# Substitutions at an Fv interface with a DUF4440 domain-containing protein

The starting design was an antibody Fv modelled against a DUF4440 domain-containing protein from Hyellaceae. All structures and binding outcomes were computed, and none was measured.

Target: MKISDEDFNELKDLEEKLWKAETRFDKNWMNKVLSSDFFEIGRSGKTYTREMTICCEPSEIPADLPLSNFKVSLIREDIAQVTYISSVNYQDGLEKGLRSSLWSKQSGEWKLEFHQGTPLYSAE

Starting design: VH: QVQLQQSGPELVKPGASVKISCKASGYTFTNHTLNWVKQRPGQGLEWIGRIFTGSGVTNYSEKFKGKATLTADKSSSTAYMHLSSLTSVDSAVYFCARQLPSFGDSNSKQYWGQGTSVTVSS VL: DILLTQSPAILSVSPGERVSLSCRASQSVFIFLHWYQQRTNGSPRPLIKYADELVSGIPSRFSGSGSGTDFTLNINSVESEDIADYFCQQVFSAPPTFGAGTKLELK

The two are predicted to dock like this:
Amino acid sequence: MKISDEDFNELKDLEEKLWKAETRFDKNWMNKVLSSDFFEIGRSGKTYTREMTICCEPSEIPADLPLSNFKVSLIREDIAQVTYISSVNYQDGLEKGLRSSLWSKQSGEWKLEFHQGTPLYSAE
Amino acid sequence: QVQLQQSGPELVKPGASVKISCKASGYTFTNHTLNWVKQRPGQGLEWIGRIFTGSGVTNYSEKFKGKATLTADKSSSTAYMHLSSLTSVDSAVYFCARQLPSFGDSNSKQYWGQGTSVTVSS
Amino acid sequence: DILLTQSPAILSVSPGERVSLSCRASQSVFIFLHWYQQRTNGSPRPLIKYADELVSGIPSRFSGSGSGTDFTLNINSVESEDIADYFCQQVFSAPPTFGAGTKLELK
Repeated sequence: MKISDEDFNELKDLEEKLWKAETRFDKNWMNKVLSSDFFEIGRSGKTYTREMTICCEPSEIPADLPLSNFKVSLIREDIAQVTYISSVNYQDGLEKGLRSSLWSKQSGEWKLEFHQGTPLYSAE
Repeated sequence: QVQLQQSGPELVKPGASVKISCKASGYTFTNHTLNWVKQRPGQGLEWIGRIFTGSGVTNYSEKFKGKATLTADKSSSTAYMHLSSLTSVDSAVYFCARQLPSFGDSNSKQYWGQGTSVTVSS
Repeated sequence: DILLTQSPAILSVSPGERVSLSCRASQSVFIFLHWYQQRTNGSPRPLIKYADELVSGIPSRFSGSGSGTDFTLNINSVESEDIADYFCQQVFSAPPTFGAGTKLELK
């Protein structure tokens, strides 16, 4: 099953907006993008509910964009798995993570169902 | 190492204004939000507001709208807080602090400036 | 605004005692609560982030627990250098409010 260029670009845009403070901390936008049962697992292994993700206090997100190694795999016509490497520039160095997101298309709109980060061990 | 170095003590008259600086070093200034906090003698901490140093966007506590104005100079890596129309209740120590990431899943650290004492006297 | 109520307001202890400081939020802040130590004339010093994560460089005698509305800072064997004010701060909802503090003092 092959993803259309349109859906690929839309998913890439949506995912990258999660790494921009102006959209990530826009509650109206987040409520639109996150599915009702959304939850995520952070790089620490902590689980975050939909409410925790939406309502957290705004901060800068010094992430490198565009996202590295961005891939989309259609599981089904309306279900996409997105994977990439995140790079966030904190004072103690560059923080990298392996990311996996599960998106579903609901009534013509992609909704984020699940996100997980895993620490990327440096191979340098 | 990360450091927030604030300007020195201020002694000012009622009705005057003061501008406190917070110079950041040891990290990329535009990648982190700076918060400002007030502490009156023998009392707790009050959040004044914050500035997103990359965009210049600010948020203020309702109590401090019209009293405080936050700005940032990217070229000098320095944030500023301007306090206007000073009265005795504005006598306090004022701190700048670098905010932790909101999503809670980072090794980043919170840093506080040393504080700036402002004394409003007749 | 989310109110944080700290108790007790003042706690008198002897060196070596185990102490527990309470912070209660007026509504759930999940895990988005930090603890600070402030010595006389000092800046707030971060101790615990996100309810239970010990800040790097802080002695292991400090620990945090709780989620939702009820949070605790523990010091399992108080040392004389721990004499200070202790504040909690919620960072879940703007404005990110602070508790009024607990003053830890020697008997």

Residues were numbered sequentially along each chain. The VH loops lay along target residues E57 to P62 and reached target Y90 and Q91, while VL covered target K46, E51 and M52. Each mutant was built from and compared with the working design, the best so far.

## The VH contacts around target E57 and E60

The first mutant combined VH F52→G with VL V91→P. The phenylalanine had rested against target P58, S59 and E60, and the valine had grazed target E57. The pair appeared to leave predicted affinity far lower. No reliable binding arrangement emerged, possibly because the ring was lost or the proline distorted its loop.

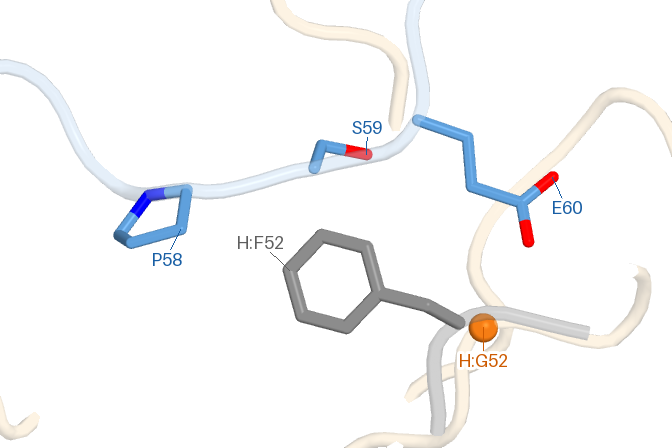
VH F52→G near target P58, S59 and E60, with the old side chain gray, the new orange and the target blue. Dashes in these pictures mark polar contacts in a single prediction; the text goes by what most predictions agree on, which may be fewer bonds.

VH N31→M replaced a residue touching target P62. At first pass, it seemed to hurt modelled binding. Methionine still met P62, but the VH G54 hydrogen bond to target E60 disappeared, along with contacts to target Y90 and E57, suggesting that the longer side chain shifted the fit.

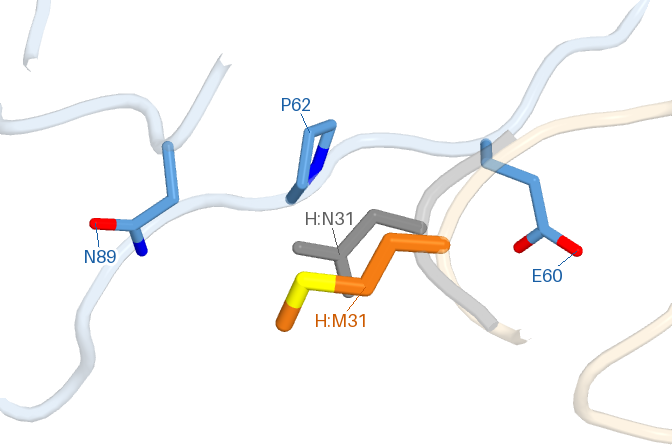
VH N31→M beside target E60, P62 and N89.

VH R50→G and T53→I altered a salt-bridge partner of target E57 and a residue whose backbone bonded to target E60. Affinity was estimated to be far below that of the working design. The complex could not be modelled reliably, and loss of the charge pair was a plausible cause.

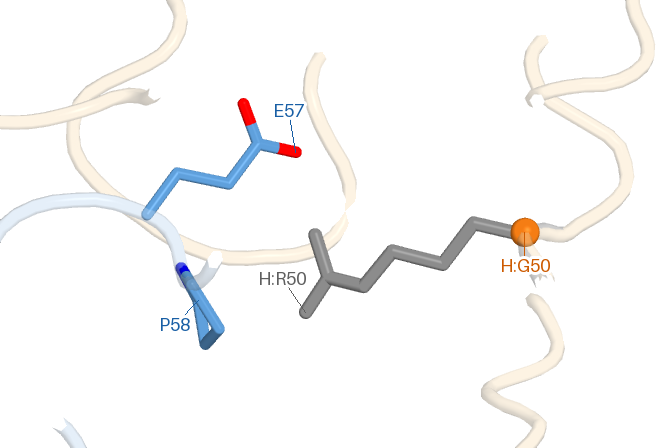
VH R50→G, superimposed on the earlier design's pose, with target E57 and P58.

VH H32→F changed the ring lying against target Y90. The mutant seemed, in the prediction, to bind more strongly, and became the working design. Phenylalanine kept the same partner, and its larger, less polar face probably suited the tyrosine better.

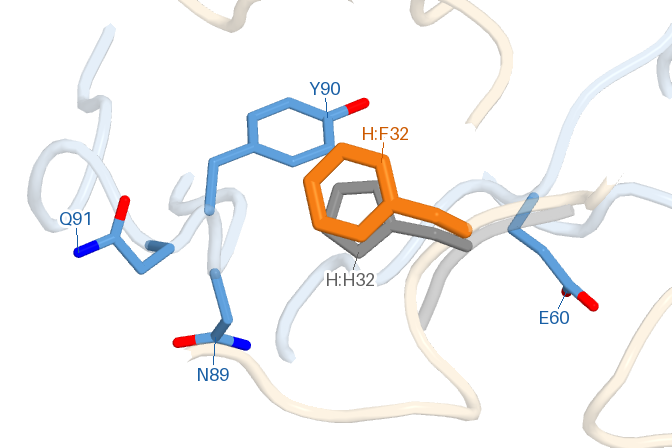
VH H32→F with target E60, N89, Y90 and Q91.

VH T33→S came with VH R50→D. The threonine had bonded to the target E60 backbone, while the arginine had paired with target E57 and touched P58. Per the model, the pair probably lowered affinity sharply. Serine only brushed E60, and aspartate held no stable contact, perhaps being repelled by E57.

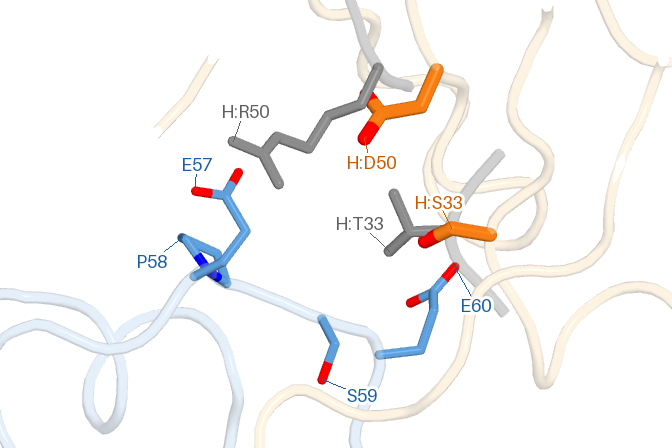
VH R50→D and T33→S facing target E57 to E60.

VH F52→N and G54→Y replaced the ring over target P58 to E60 and a glycine whose backbone bonded to E60. According to the structural model, binding decreased greatly. Asparagine hydrogen-bonded to E60 but left P58 and S59, tyrosine found no lasting partner, and VH T33 lost its bond to E60. A polar contact apparently could not replace the ring's broad coverage, although the tyrosine may also have interfered.

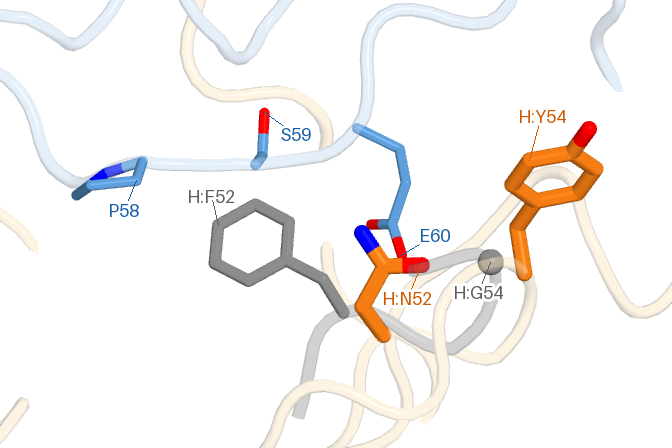
VH F52→N and G54→Y beside target P58, S59 and E60.

## The VL contacts around target E51 and M52

VL I31→L and A94→Q changed a residue resting on target M52 and one without a stable contact. Predicted affinity appeared higher, and both were carried forward. Leucine stayed on M52, glutamine skimmed target E57 and P58, and VL F92 reached target E51, while VH lost polar links to target Y48 and R99. A better VL fit may have outweighed those losses, but neither substitution was tested alone.

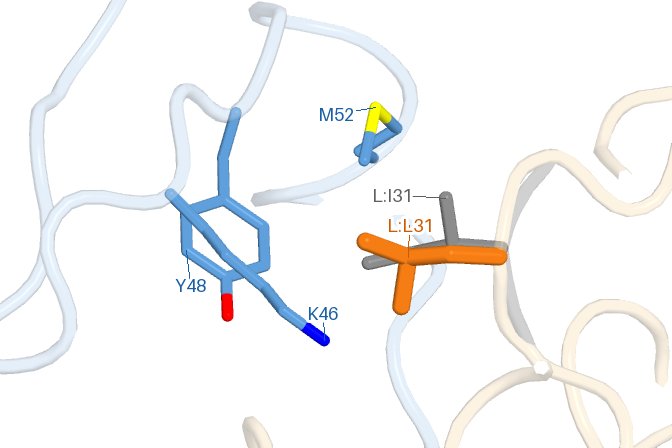
VL I31→L near target K46, Y48 and M52.

VH G54→R accompanied VL F30→Y. The glycine backbone had bonded to target E60, and the phenylalanine had lain against target E51 and M52. The pair seemed to help modelled binding and entered the working design. Arginine preserved the backbone bond, while tyrosine kept the ring contacts and added a hydrogen bond to E51. The new hydroxyl offered a likely explanation, though its effect was not isolated.

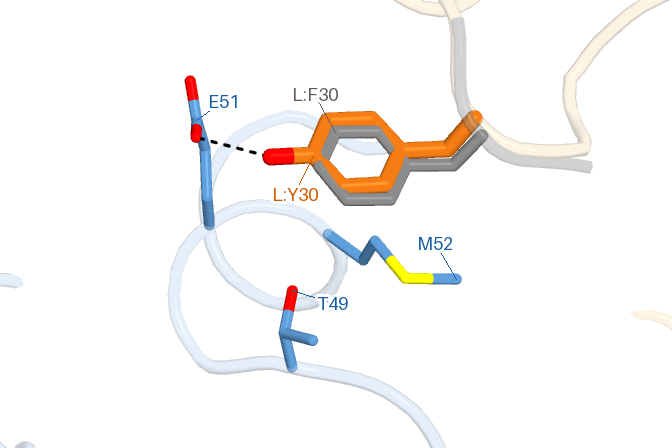
VL F30→Y with target T49, E51 and M52.

VL F32→I removed a ring touching target M52 and C56. Estimated affinity fell below that of the working design. Isoleucine reached only M52, and VL Y30 lost its bond to target E51, suggesting that the ring both filled space and helped position its neighbour.

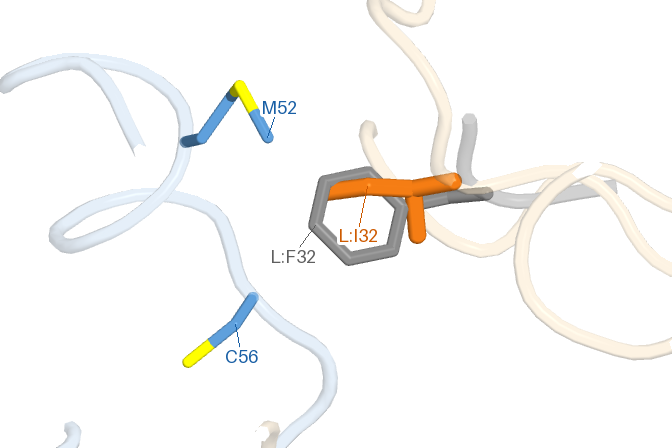
VL F32→I beside target M52 and C56.

## The residues facing target E57 and the adjoining backbone

VH T33→I and R50→N replaced the partners of the target E60 backbone and E57 carboxylate, respectively. The mutant was predicted to bind much less strongly. Isoleucine leaned on target S59, asparagine scarcely reached E57, and VH Q99 and S102 also lost contacts with E57. The missing hydroxyl and charge probably undid a shared polar network.

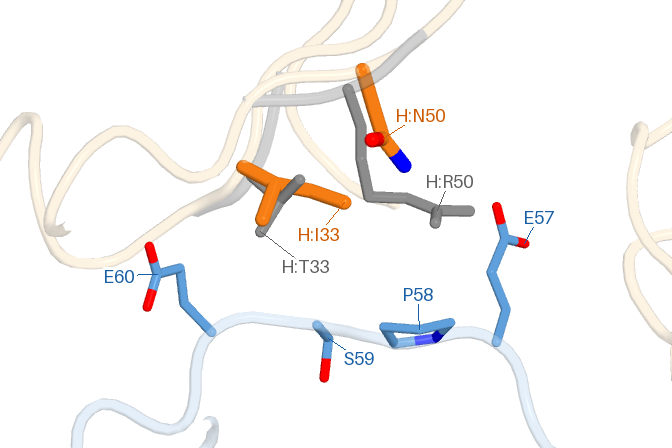
VH T33→I and R50→N along target E57 to E60.

VH T33→N, again at the partner of the target E60 backbone, was paired with VL V91→Q, where valine touched target E57. Per the model, affinity probably dropped steeply. Asparagine bonded to the backbone of target P58 and E60, and glutamine remained against E57, so the contacts did not explain the loss.

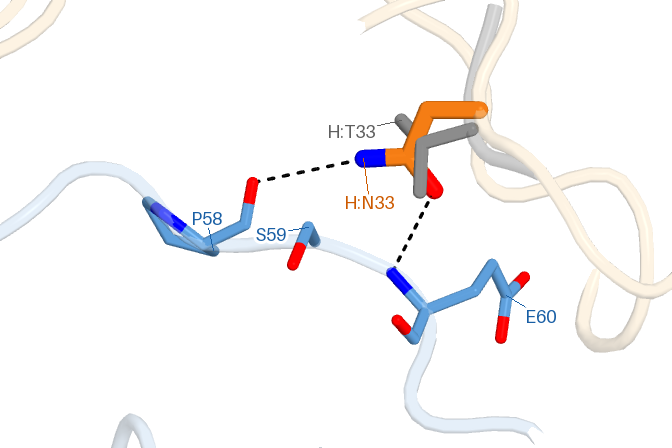
VH T33→N near target P58, S59 and E60.

VH R50→K and VL Y30→W altered the salt bridge to target E57 and the ring that bonded to target E51 and touched M52. The structural model indicated a large decrease in binding. Lysine kept the salt bridge and bonded to the target P58 backbone. Tryptophan extended to target T49 but gave up the E51 hydrogen bond. Preserving charge and aromatic character was apparently insufficient, though either substitution could have been responsible.

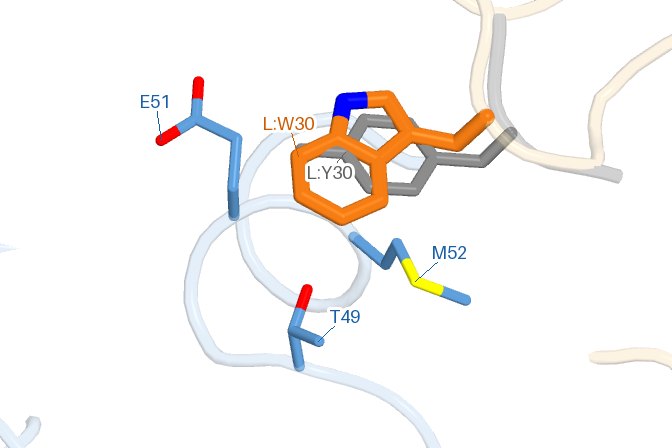
VL Y30→W with target T49, E51 and M52.

## CDR-H3 and CDR-H2

VH T53→S and P101→Y changed a residue bonded through its backbone to target E60 and a proline against target Y90. They appeared to leave predicted affinity lower. Serine retained the bond, and tyrosine spread across target E60, I61, P62, V88 and Y90, but VH S102 left target F25. Added bulk or lost proline rigidity may have displaced the loop.

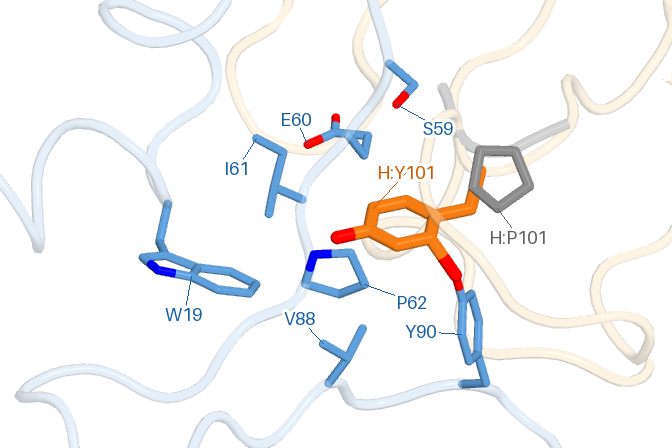
VH P101→Y among target residues including E60, I61, P62, V88 and Y90.

VH R54→S came with VH S102→N. The R54 backbone had bonded to target E60, while S102 had touched target F25 and C56 and bonded to E57 and S59. The pair seemed neutral for modelled binding and was not retained. S54 added a side-chain bond to E60, whereas N102 kept only C56 and E57, so gains and losses may have cancelled.

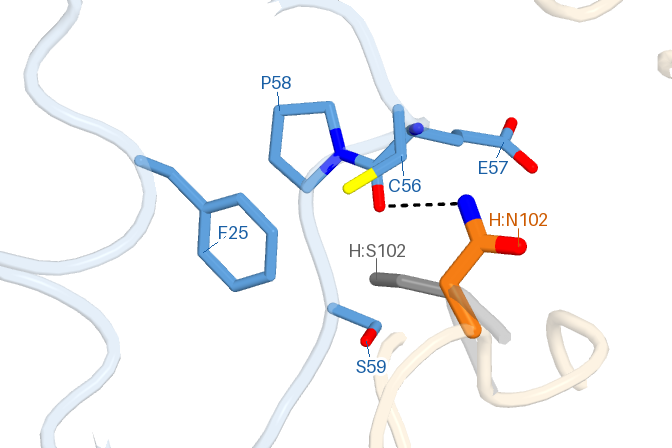
VH S102→N with target F25 and C56 to S59.

## Aromatic contacts and the periphery

VH F52→I and VL F32→L replaced the rings against target P58 to E60 and against target M52 and C56, respectively. Affinity was estimated to be lower than the working design's. Isoleucine lost S59, leucine lost C56, and the bond from VL Y30 to target E51 disappeared again. Branched side chains probably covered these surfaces less well than flat rings.

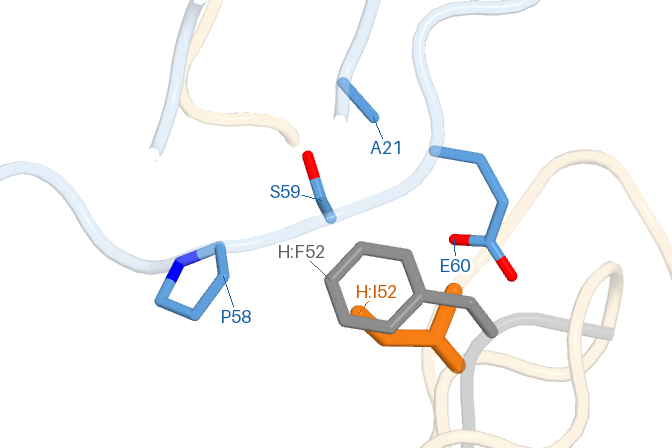
VH F52→I near target A21, P58, S59 and E60.

VH F32→Y and R54→K changed the ring against target Y90 and Q91 and a backbone partner of target E60. In the prediction, the mutant seemed to bind about as strongly as the working design, which was kept. Those contacts persisted, and tyrosine added a bond to the Q91 backbone, perhaps only repaying the cost of taking its hydroxyl out of water.

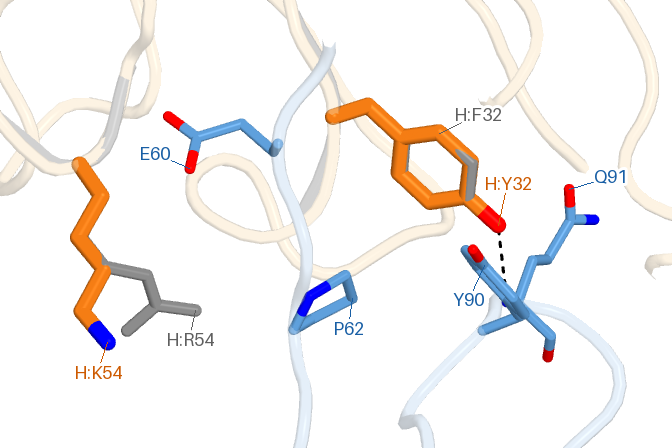
VH F32→Y and R54→K with target E60, P62, Y90 and Q91.

VL V55→E altered a residue with no persistent target contact. Per the model, it probably left affinity about the same, and it was not adopted. Glutamate likewise found no partner. VH D105 lost a backbone bond to target R43, apparently at little cost.

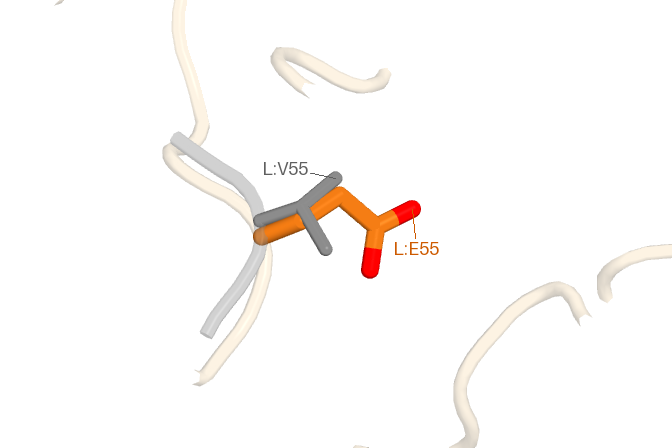
VL V55→E, with no target residue close enough to be drawn.

## The resulting interface

The best design carried VH H32→F and G54→R with VL F30→Y, I31→L and A94→Q. It was predicted to bind far better than the starting design, through a confidently modelled interface.

Final design: VH: QVQLQQSGPELVKPGASVKISCKASGYTFTNFTLNWVKQRPGQGLEWIGRIFTRSGVTNYSEKFKGKATLTADKSSSTAYMHLSSLTSVDSAVYFCARQLPSFGDSNSKQYWGQGTSVTVSS VL: DILLTQSPAILSVSPGERVSLSCRASQSVYLFLHWYQQRTNGSPRPLIKYADELVSGIPSRFSGSGSGTDFTLNINSVESEDIADYFCQQVFSQPPTFGAGTKLELK

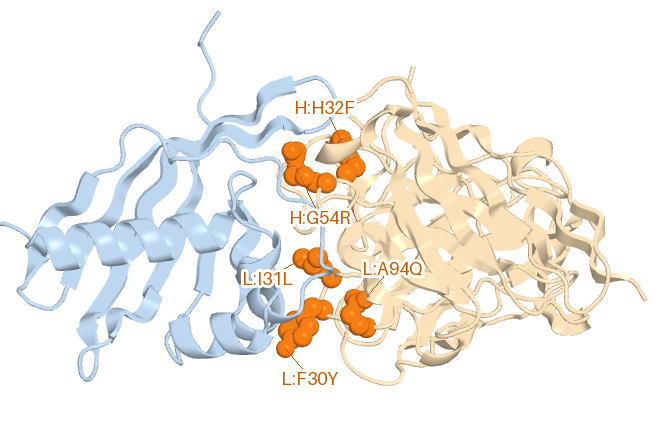
The final complex, with the target pale blue, the binder pale orange and side chains differing from the start as orange spheres.

The predictions favored a close match to the target loop from E57 to E60: arginine at VH 50 for the salt bridge, threonine at VH 33 for the backbone bond, and phenylalanine at VH 52 for coverage. Every mutant altering these fared worse, although each carried a second substitution. Target Y90 was suited by phenylalanine or tyrosine at VH 32, with proline retained at VH 101. Around target E51, M52 and C56, the favored VL combination was tyrosine at 30, leucine at 31 and phenylalanine at 32. VH 54 acted mainly through its backbone and appeared to accept arginine, lysine or serine.

The predictions argued against removing the positive charge facing target E57, shrinking the rings at VH 52 and VL 32, or placing methionine at VH 31. Extra contacts or hydrogen bonds alone did not reliably improve predicted binding.